Mutating a nanobody against a PilZ domain protein

The starting design is a nanobody modelled with its CDR2 and CDR3 loops against the beta strands of a PilZ domain-containing protein from Psychromonas. Nothing here has been made or tested: structures and binding effects alike are computed.

Target, possibly one domain of the full protein: MKDKREFPPIHPIGYCILSREGATDLETWQSNILEITAQGASIQCPDNWPGIQNDNVRMTLILEGEDIELKLSGIIMHQQPGVLGINFLSLNLDSAAHLQRVIELDIAKKIKNNESINA

Starting nanobody: QVQLQESGGGLVQAGGSLRLSCAASGRTFRIQVVGWFRQAPGKEREFVAAIFWSSGISYDADSVKGRFAISRDNAKNTVYLQMNSLKPEDTAVYYCAAKVKNSISSNEEKYDYWGQGTQVTVSS

Co-folded model of the target and the binder:
Amino acid sequence: MKDKREFPPIHPIGYCILSREGATDLETWQSNILEITAQGASIQCPDNWPGIQNDNVRMTLILEGEDIELKLSGIIMHQQPGVLGINFLSLNLDSAAHLQRVIELDIAKKIKNNESINA
Amino acid sequence: QVQLQESGGGLVQAGGSLRLSCAASGRTFRIQVVGWFRQAPGKEREFVAAIFWSSGISYDADSVKGRFAISRDNAKNTVYLQMNSLKPEDTAVYYCAAKVKNSISSNEEKYDYWGQGTQVTVSS
């Protein structure tokens, strides 16, 4: 039986484009991604962000200089100074597979970068 | 502060194309978003398109989607609006606007700096 490990949070270089679902305003924010897991993301909280806990949001995660774009729905789980924590909602099979692949590629890059430490 | 200077307006026949430029000068490091608004005679100013300065990600109003494209050249501190398949109803004064907050909004009151405008006239 292959061991399955829970993947750690990843810290990719990229942007989150964020809007509140159902809001009457047409405002869309850009912020930096801090962490991504299979279940959610944390991002820098945009300046003057008007949302609150339990707001539904639409997200576009743009990774690795726009080569990878993930469009997801989420829910605000918590707001801390400078940080917005979001759980993903209703991932379809394609989105879940793309997210898993992004996580696996980031982990593989970090393992490659750390190979010299074991010499 | 920040100064915005539009150029590239003029008279064009329906179906034609025009490219507007907006050159930013001054304390441009403060700018996070640049956009275009337009005001036709007798109408209120309306959102056309905007772009996040750092990423180049952009948004267009529905009335111009597929016909207009916003882009930027960070090295020149300049934003462009490529306008294709122009229609007489696109006739307006086009204004460049910039904001220091990193969000795109269709509400003109959210924008901090404005150019003086450039006239675009589309004849039938």

Numbering runs sequentially along each chain, with no antibody scheme. In CDR2, Phe52 and Ile57 cover target Ile17, while Ser54 and Ser55 hydrogen-bond to target Gln30. In CDR3, Asn102 and Ile104 pair backbone to backbone with target Gln30 and Thr28. Every mutation is made in the best nanobody so far, the incumbent, which stays until a design beats it.

1. Ser55 rests on target Tyr15 and hydrogen-bonds to target Gln30. Should we expect Ser55Asn to improve the binder? Result: No, expect a steep decline. No reliable pose emerges. Asparagine is also polar, but may be too long to make the same bond.

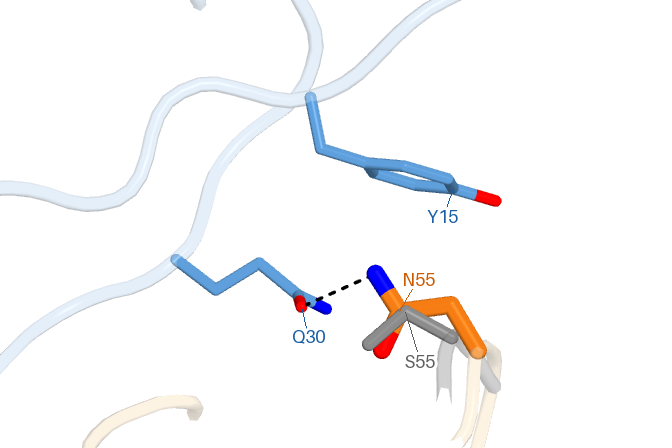
Ser55Asn, with the old side chain gray, the new one orange, and target Tyr15 and Gln30 blue. Only one of the repeated predictions is pictured each time, with dashes for its possible hydrogen bonds; the description keeps to bonds found in a majority of the models.

2. Ile57 lies against target Ile17 and Ile62. Would swapping in Ile57Asn be an upgrade? Result: No, a large predicted downgrade. The nanobody's placement becomes uncertain, plausibly because an amide is a poor partner for hydrocarbon side chains.

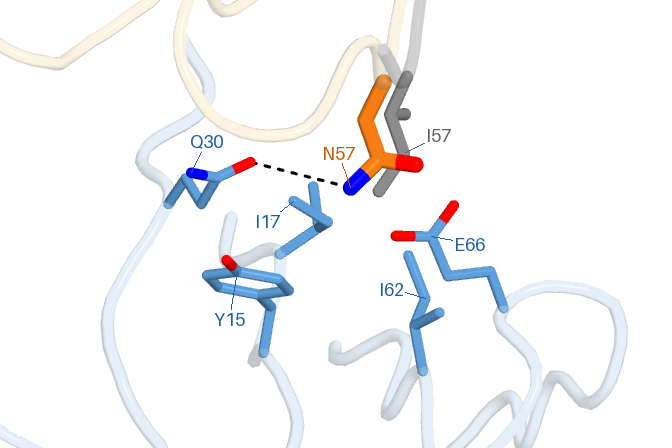
Ile57Asn near target Ile17 and Ile62.

3. What is the net effect of Ser55Gly, which removes the side chain touching target Tyr15 and Gln30? Result: A large net loss in predicted binding. The complex is poorly defined. Glycine has no hydroxyl to offer and may also loosen the loop.

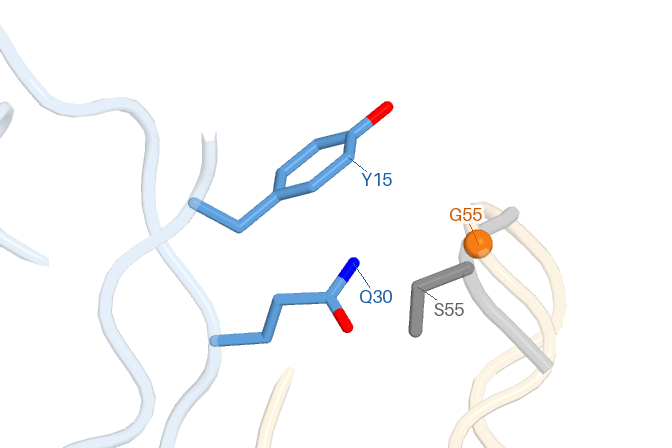
Ser55Gly beside target Tyr15 and Gln30.

4. Ser54 also hydrogen-bonds to target Gln30. Any binding benefit from Ser54Pro? Result: None, it is a predicted liability. There is no dependable structure to inspect, but proline lacks the hydroxyl and restricts the backbone, and either could matter.

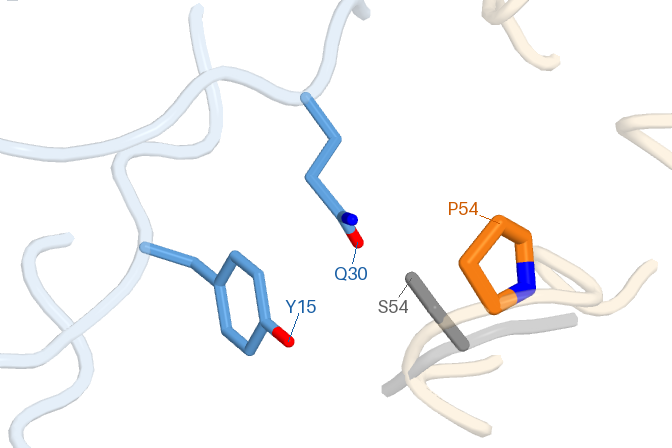
Ser54Pro beside target Tyr15 and Gln30.

5. Phe52 nestles among target Ile17, Thr28, Trp29 and Gln30. If we introduce Phe52Gln, should binding improve? Result: No, expect a sharp drop. The design finds no convincing seat, perhaps because a flexible amide cannot replace the ring's broad surface.

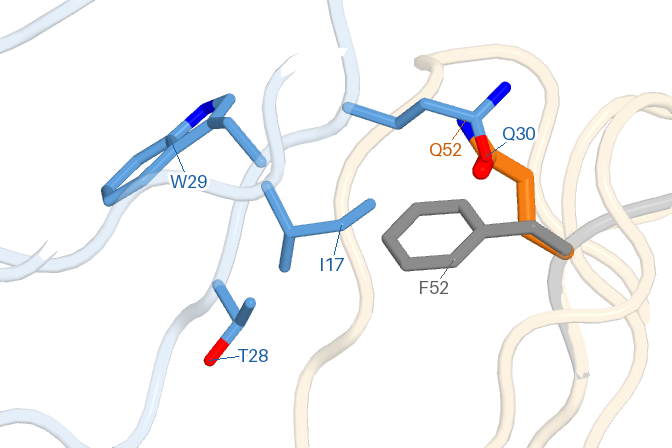
Phe52Gln laid onto the earlier pose, with target Ile17, Thr28, Trp29 and Gln30.

6. Suppose Ser54Val replaces the serine bonded to target Gln30. Is that an upgrade? Result: No, a predicted downgrade. The pose is again uncertain. Valine and proline both lack a hydroxyl, which suggests the lost hydrogen bond as a common cause.

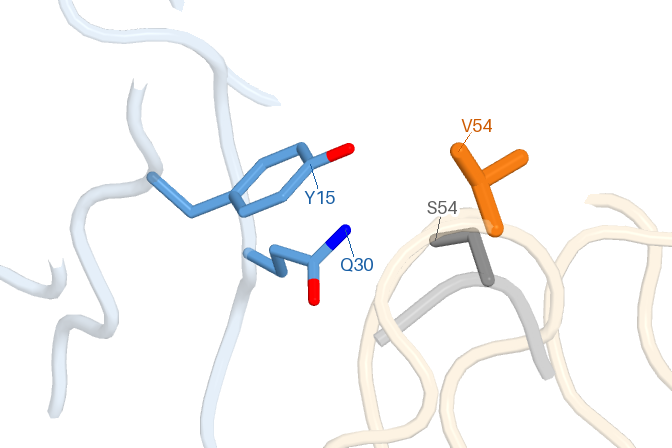
Ser54Val beside target Tyr15 and Gln30.

7. In CDR3, Ser103 leans on target Trp29. What is the net effect of Ser103Arg? Result: A heavy loss in computed binding. No trustworthy arrangement appears. A long, charged side chain may be hard to accommodate beside the tryptophan.

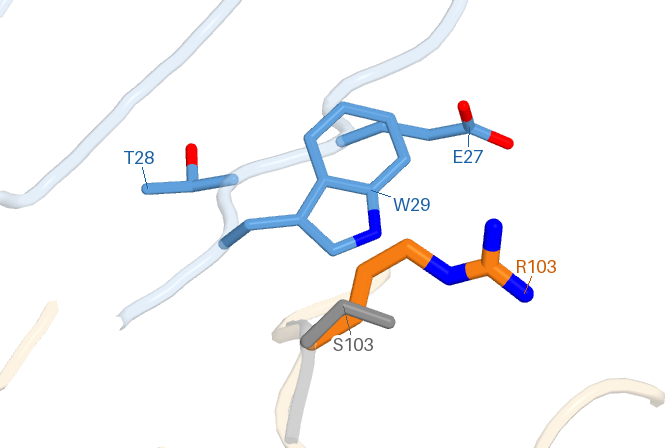
Ser103Arg with target Glu27, Thr28 and Trp29.

8. Ser54 and Ser55 bond to target Gln30, Ser55 also meets target Tyr15, and Tyr59 touches target Thr28. Any benefit from combining Ser54Ile, Ser55Val and Tyr59Trp? Result: No predicted benefit or harm to speak of, so the incumbent stays. The pose, however, is different. Ile54 meets target Phe7, Gln100, Ile103 and Glu104, Val55 meets target Ala96, Leu99 and Gln100, and Trp59 meets target Leu93. The greasier loop seems to favor another surface, so the tie says little about tolerance at the original site.

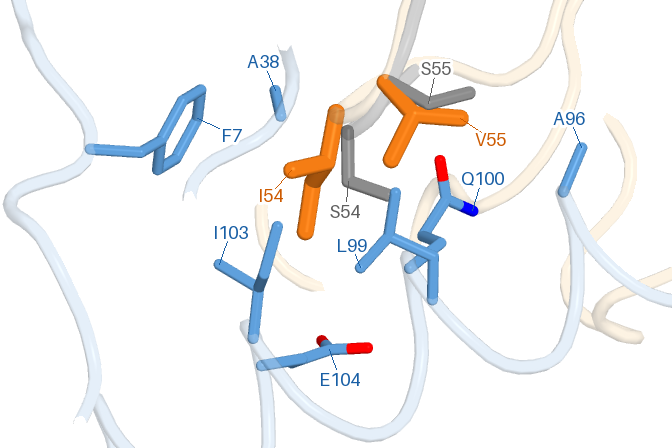
Ser54Ile and Ser55Val, with the old binder laid onto the new pose near target Phe7, Leu99, Gln100 and Ile103.

9. Ile57Val trims a methyl group from the side chain touching target Ile17 and Ile62. Should we expect an improvement? Result: Yes, improvement is expected, and this becomes the incumbent. Val57 only grazes target Ile62, while the binder's Ile104 gains contact with target Leu26. A smaller, still nonpolar residue may let the loops settle better, though the local contacts alone do not explain the gain.

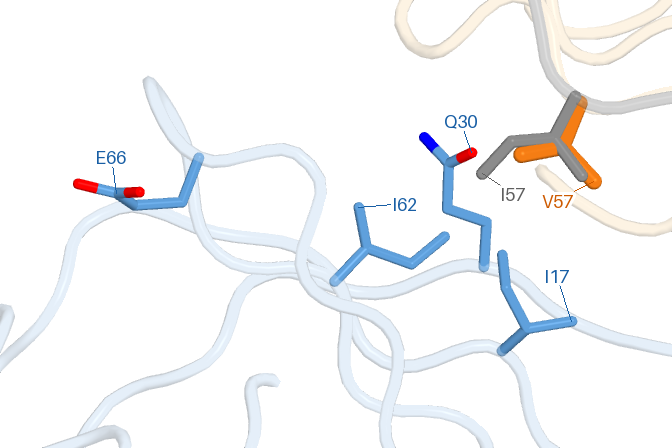
Ile57Val near target Ile17 and Ile62.

10. Phe52 covers target Ile17 and Thr28 through Gln30, Ser105 brushes target Leu26 and Glu27, and Lys110 just reaches that glutamate. Would Phe52Leu, Ser105Arg and Lys110Arg together be an upgrade? Result: No, a severe predicted downgrade. The binding mode is unresolved. Losing the ring is a likely contributor, given Phe52Gln, but the arginines could share the blame.

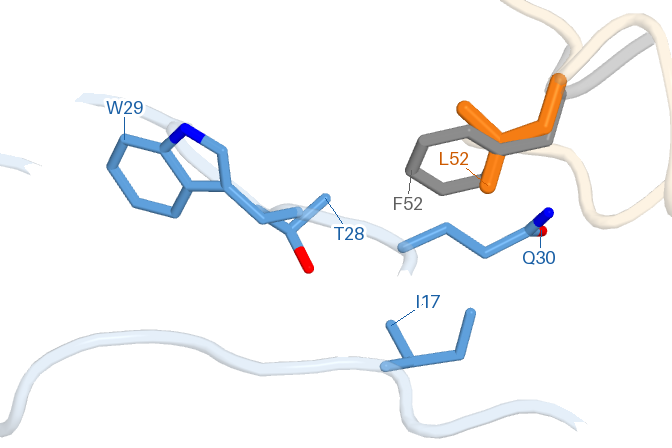
Phe52Leu laid onto the earlier pose, with target Ile17, Thr28, Trp29 and Gln30.

11. Phe52Tyr adds a hydroxyl to the ring lying on target Ile17 and Thr28 through Gln30. What is the net effect? Result: A net gain in predicted binding, so Tyr52 joins Val57 in the incumbent. The ring still contacts target Ile17 and Gln30, and now hydrogen-bonds to target Thr28, both side chain and backbone, and to the backbone of target Trp29. Ser54 also gains contact with target Tyr15. Tyrosine probably suits this spot by keeping the packing while satisfying the strand's polar groups.

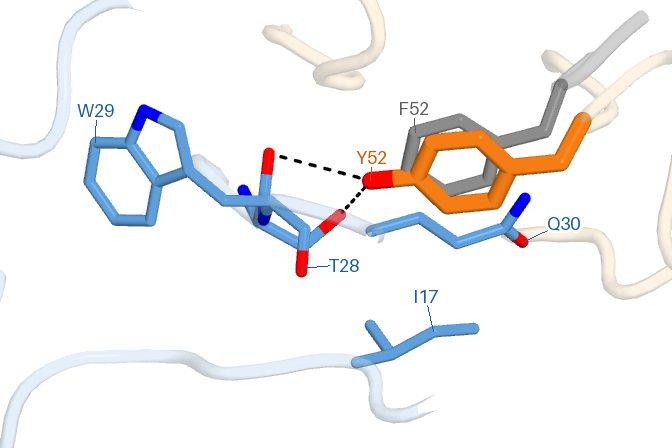
Phe52Tyr with target Ile17, Thr28, Trp29 and Gln30.

12. Ser54 touches target Tyr15 and bonds to target Gln30, Asn102 holds that glutamine through backbone and side chain, and Ser106 pairs with the backbone of target Leu26. Any benefit from Ser54Asn, Asn102Arg and Ser106Arg? Result: None, the set is a major predicted liability. The pose shifts. Asn54 keeps only the tyrosine contact, Arg102 keeps only its backbone bond, and Arg106 touches target Leu26 without pairing. The binder's Phe47 and Tyr59 lose that leucine too. Although Ser105 gains contact with target Glu27, the lost hydrogen bonds probably outweigh it, and no single mutation can be blamed.

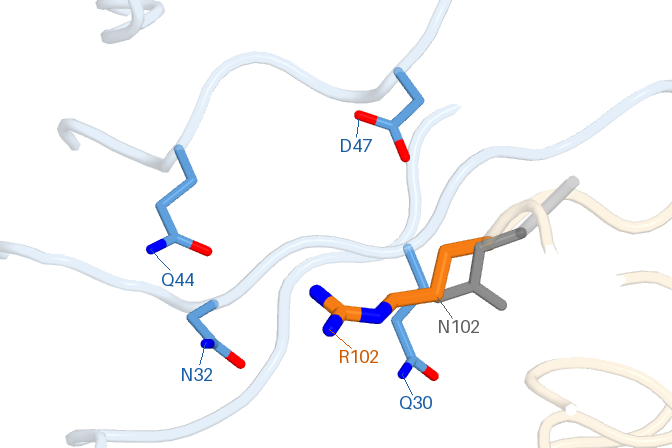
Asn102Arg with target Gln30, Asn32, Gln44 and Asp47.

13. Trp53 has no lasting target contact, Ser103 rests on target Trp29, and Ile104 touches target Leu26 while pairing with target Thr28. Should Trp53Met, Ser103His and Ile104Val improve the binder? Result: Yes, improvement is expected, and all three carry forward. In a shifted pose, His103 keeps the tryptophan contact and hydrogen-bonds to target Glu27, which also gains a bond from Ser105. Val104 retains isoleucine's contacts, Met53 stays unengaged, and the Asn102 side chain loses its bond to the target backbone. The new bonds to the glutamate may explain the gain, but the mutations' contributions cannot be separated.

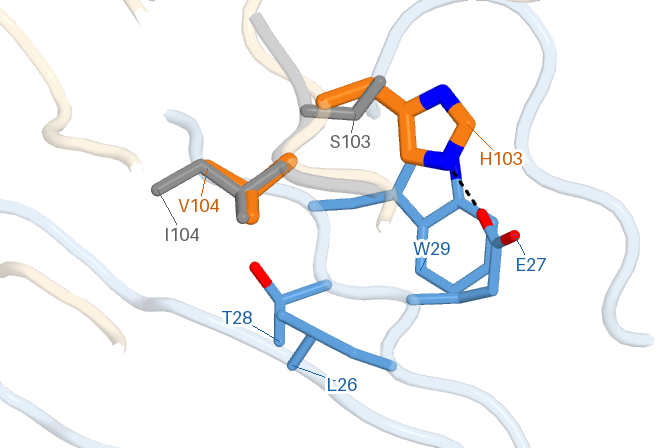
Ser103His and Ile104Val along target Leu26, Glu27, Thr28 and Trp29.

14. Asn102 lies against target Gln30 and pairs with its backbone. Would Asn102Trp be an upgrade? Result: No, a predicted downgrade. Trp102 keeps the pairing and spreads over target Tyr15, Gln30, Ser31 and Asn32, while Tyr52 gains a bond to the backbone of target Gln30. These richer contacts do not explain the decline.

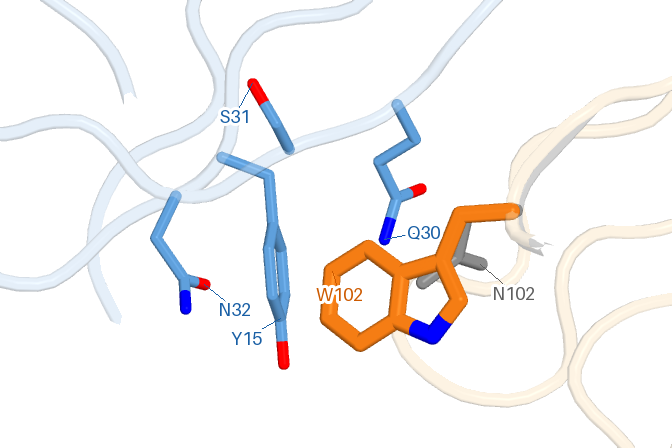
Asn102Trp with target Tyr15, Gln30, Ser31 and Asn32.

15. Val104 touches target Leu26 and pairs with the backbone of target Thr28. What is the net effect of Val104Pro? Result: A large loss in modelled binding. The nanobody cannot be placed reliably. Proline has no backbone NH and fits strands poorly, so it likely disrupts the pairing.

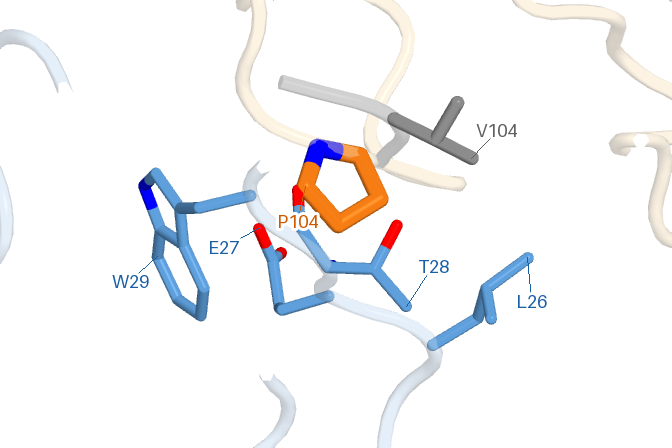
Val104Pro laid onto the earlier pose, with target Leu26 through Trp29.

16. Tyr52 contacts target Ile17 and Gln30 and hydrogen-bonds to target Thr28 and Trp29. Any benefit from Tyr52Val? Result: None, it is a serious predicted liability. No clear pose remains. Valine presumably falls short of filling the ring's space, and its side chain cannot hydrogen-bond.

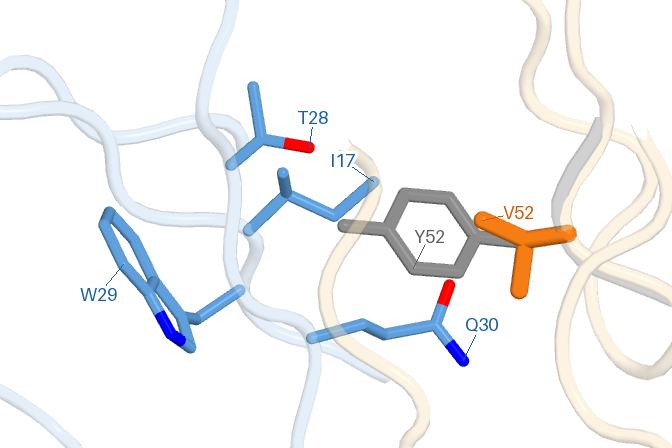
Tyr52Val laid onto the earlier pose, with target Ile17, Thr28, Trp29 and Gln30.

17. Ser55 engages target Tyr15 and Gln30, Ser105 bonds to target Glu27, and Ser106 pairs with target Leu26. If we introduce Ser55Ala, Ser105Trp and Ser106Asn, should binding improve? Result: No, expect a steep decline. The docking is uncertain. Removing bonding hydroxyls from both loops is a plausible cause, though added bulk could also matter.

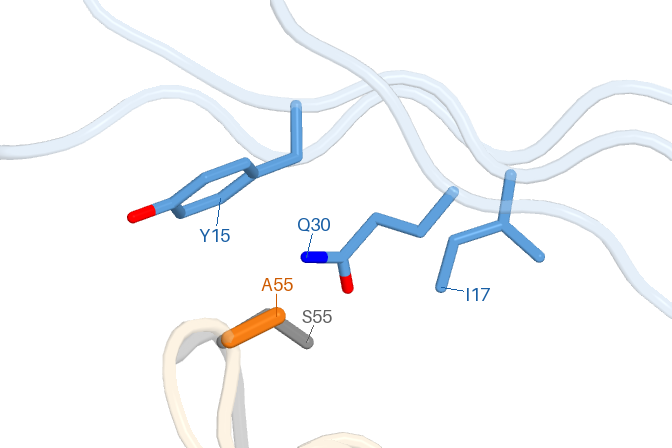
Ser55Ala laid onto the earlier pose, with target Tyr15, Ile17 and Gln30.

18. Ser54 and Ser55 both touch target Tyr15 and bond to target Gln30, and Val57 now rests on target Ile17 and Ile62. Would Ser54Phe, Ser55Tyr and Val57Ile be an upgrade? Result: No, a large predicted downgrade. No credible complex emerges. The starting design accommodates Ile57, so suspicion falls mainly on the rings replacing the serines, though this design does not isolate them.

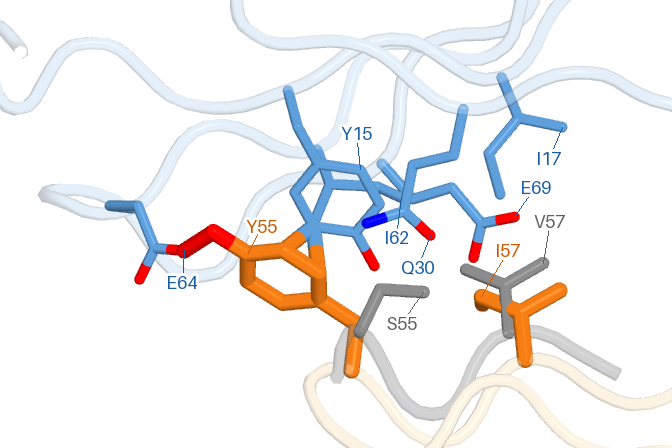
Ser55Tyr and Val57Ile near target Tyr15, Ile17, Gln30 and Ile62.

The best overall is design 13, carrying Phe52Tyr, Trp53Met, Ile57Val, Ser103His and Ile104Val. It is predicted to bind far better than the start, and its interface is modelled with confidence.

Final nanobody: QVQLQESGGGLVQAGGSLRLSCAASGRTFRIQVVGWFRQAPGKEREFVAAIYMSSGVSYDADSVKGRFAISRDNAKNTVYLQMNSLKPEDTAVYYCAAKVKNHVSSNEEKYDYWGQGTQVTVSS

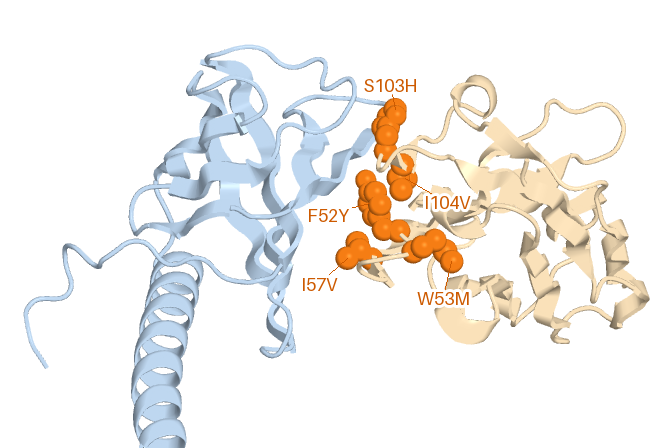
The final complex, with the target pale blue, the binder pale orange and the side chains that differ from the start as orange spheres.

The predictions favor a binder that follows the target from Leu26 to Gln30. CDR3 pairs with that stretch through the backbones of positions 102, 104 and 106. Its favored side chains are asparagine at 102, histidine at 103 against target Trp29 and Glu27, a branched nonpolar residue at 104, and serines at 105 and 106. The binder's Phe47 and Tyr59 help cover target Leu26, and Lys101 rests on target Asn48.

In CDR2, the predictions favor an aromatic ring at 52, preferably tyrosine, which both packs and hydrogen-bonds. They also favor serines at 54 and 55 for target Tyr15 and Gln30, and a small nonpolar residue such as valine at 57 for target Ile17 and Ile62. They argue against losing the ring at 52, replacing either of those serines, or putting asparagine at 57, tryptophan at 102, arginine at 103 or proline at 104. On this surface, modest changes that preserve the backbone pairing and add well-placed hydrogen bonds are expected to do best.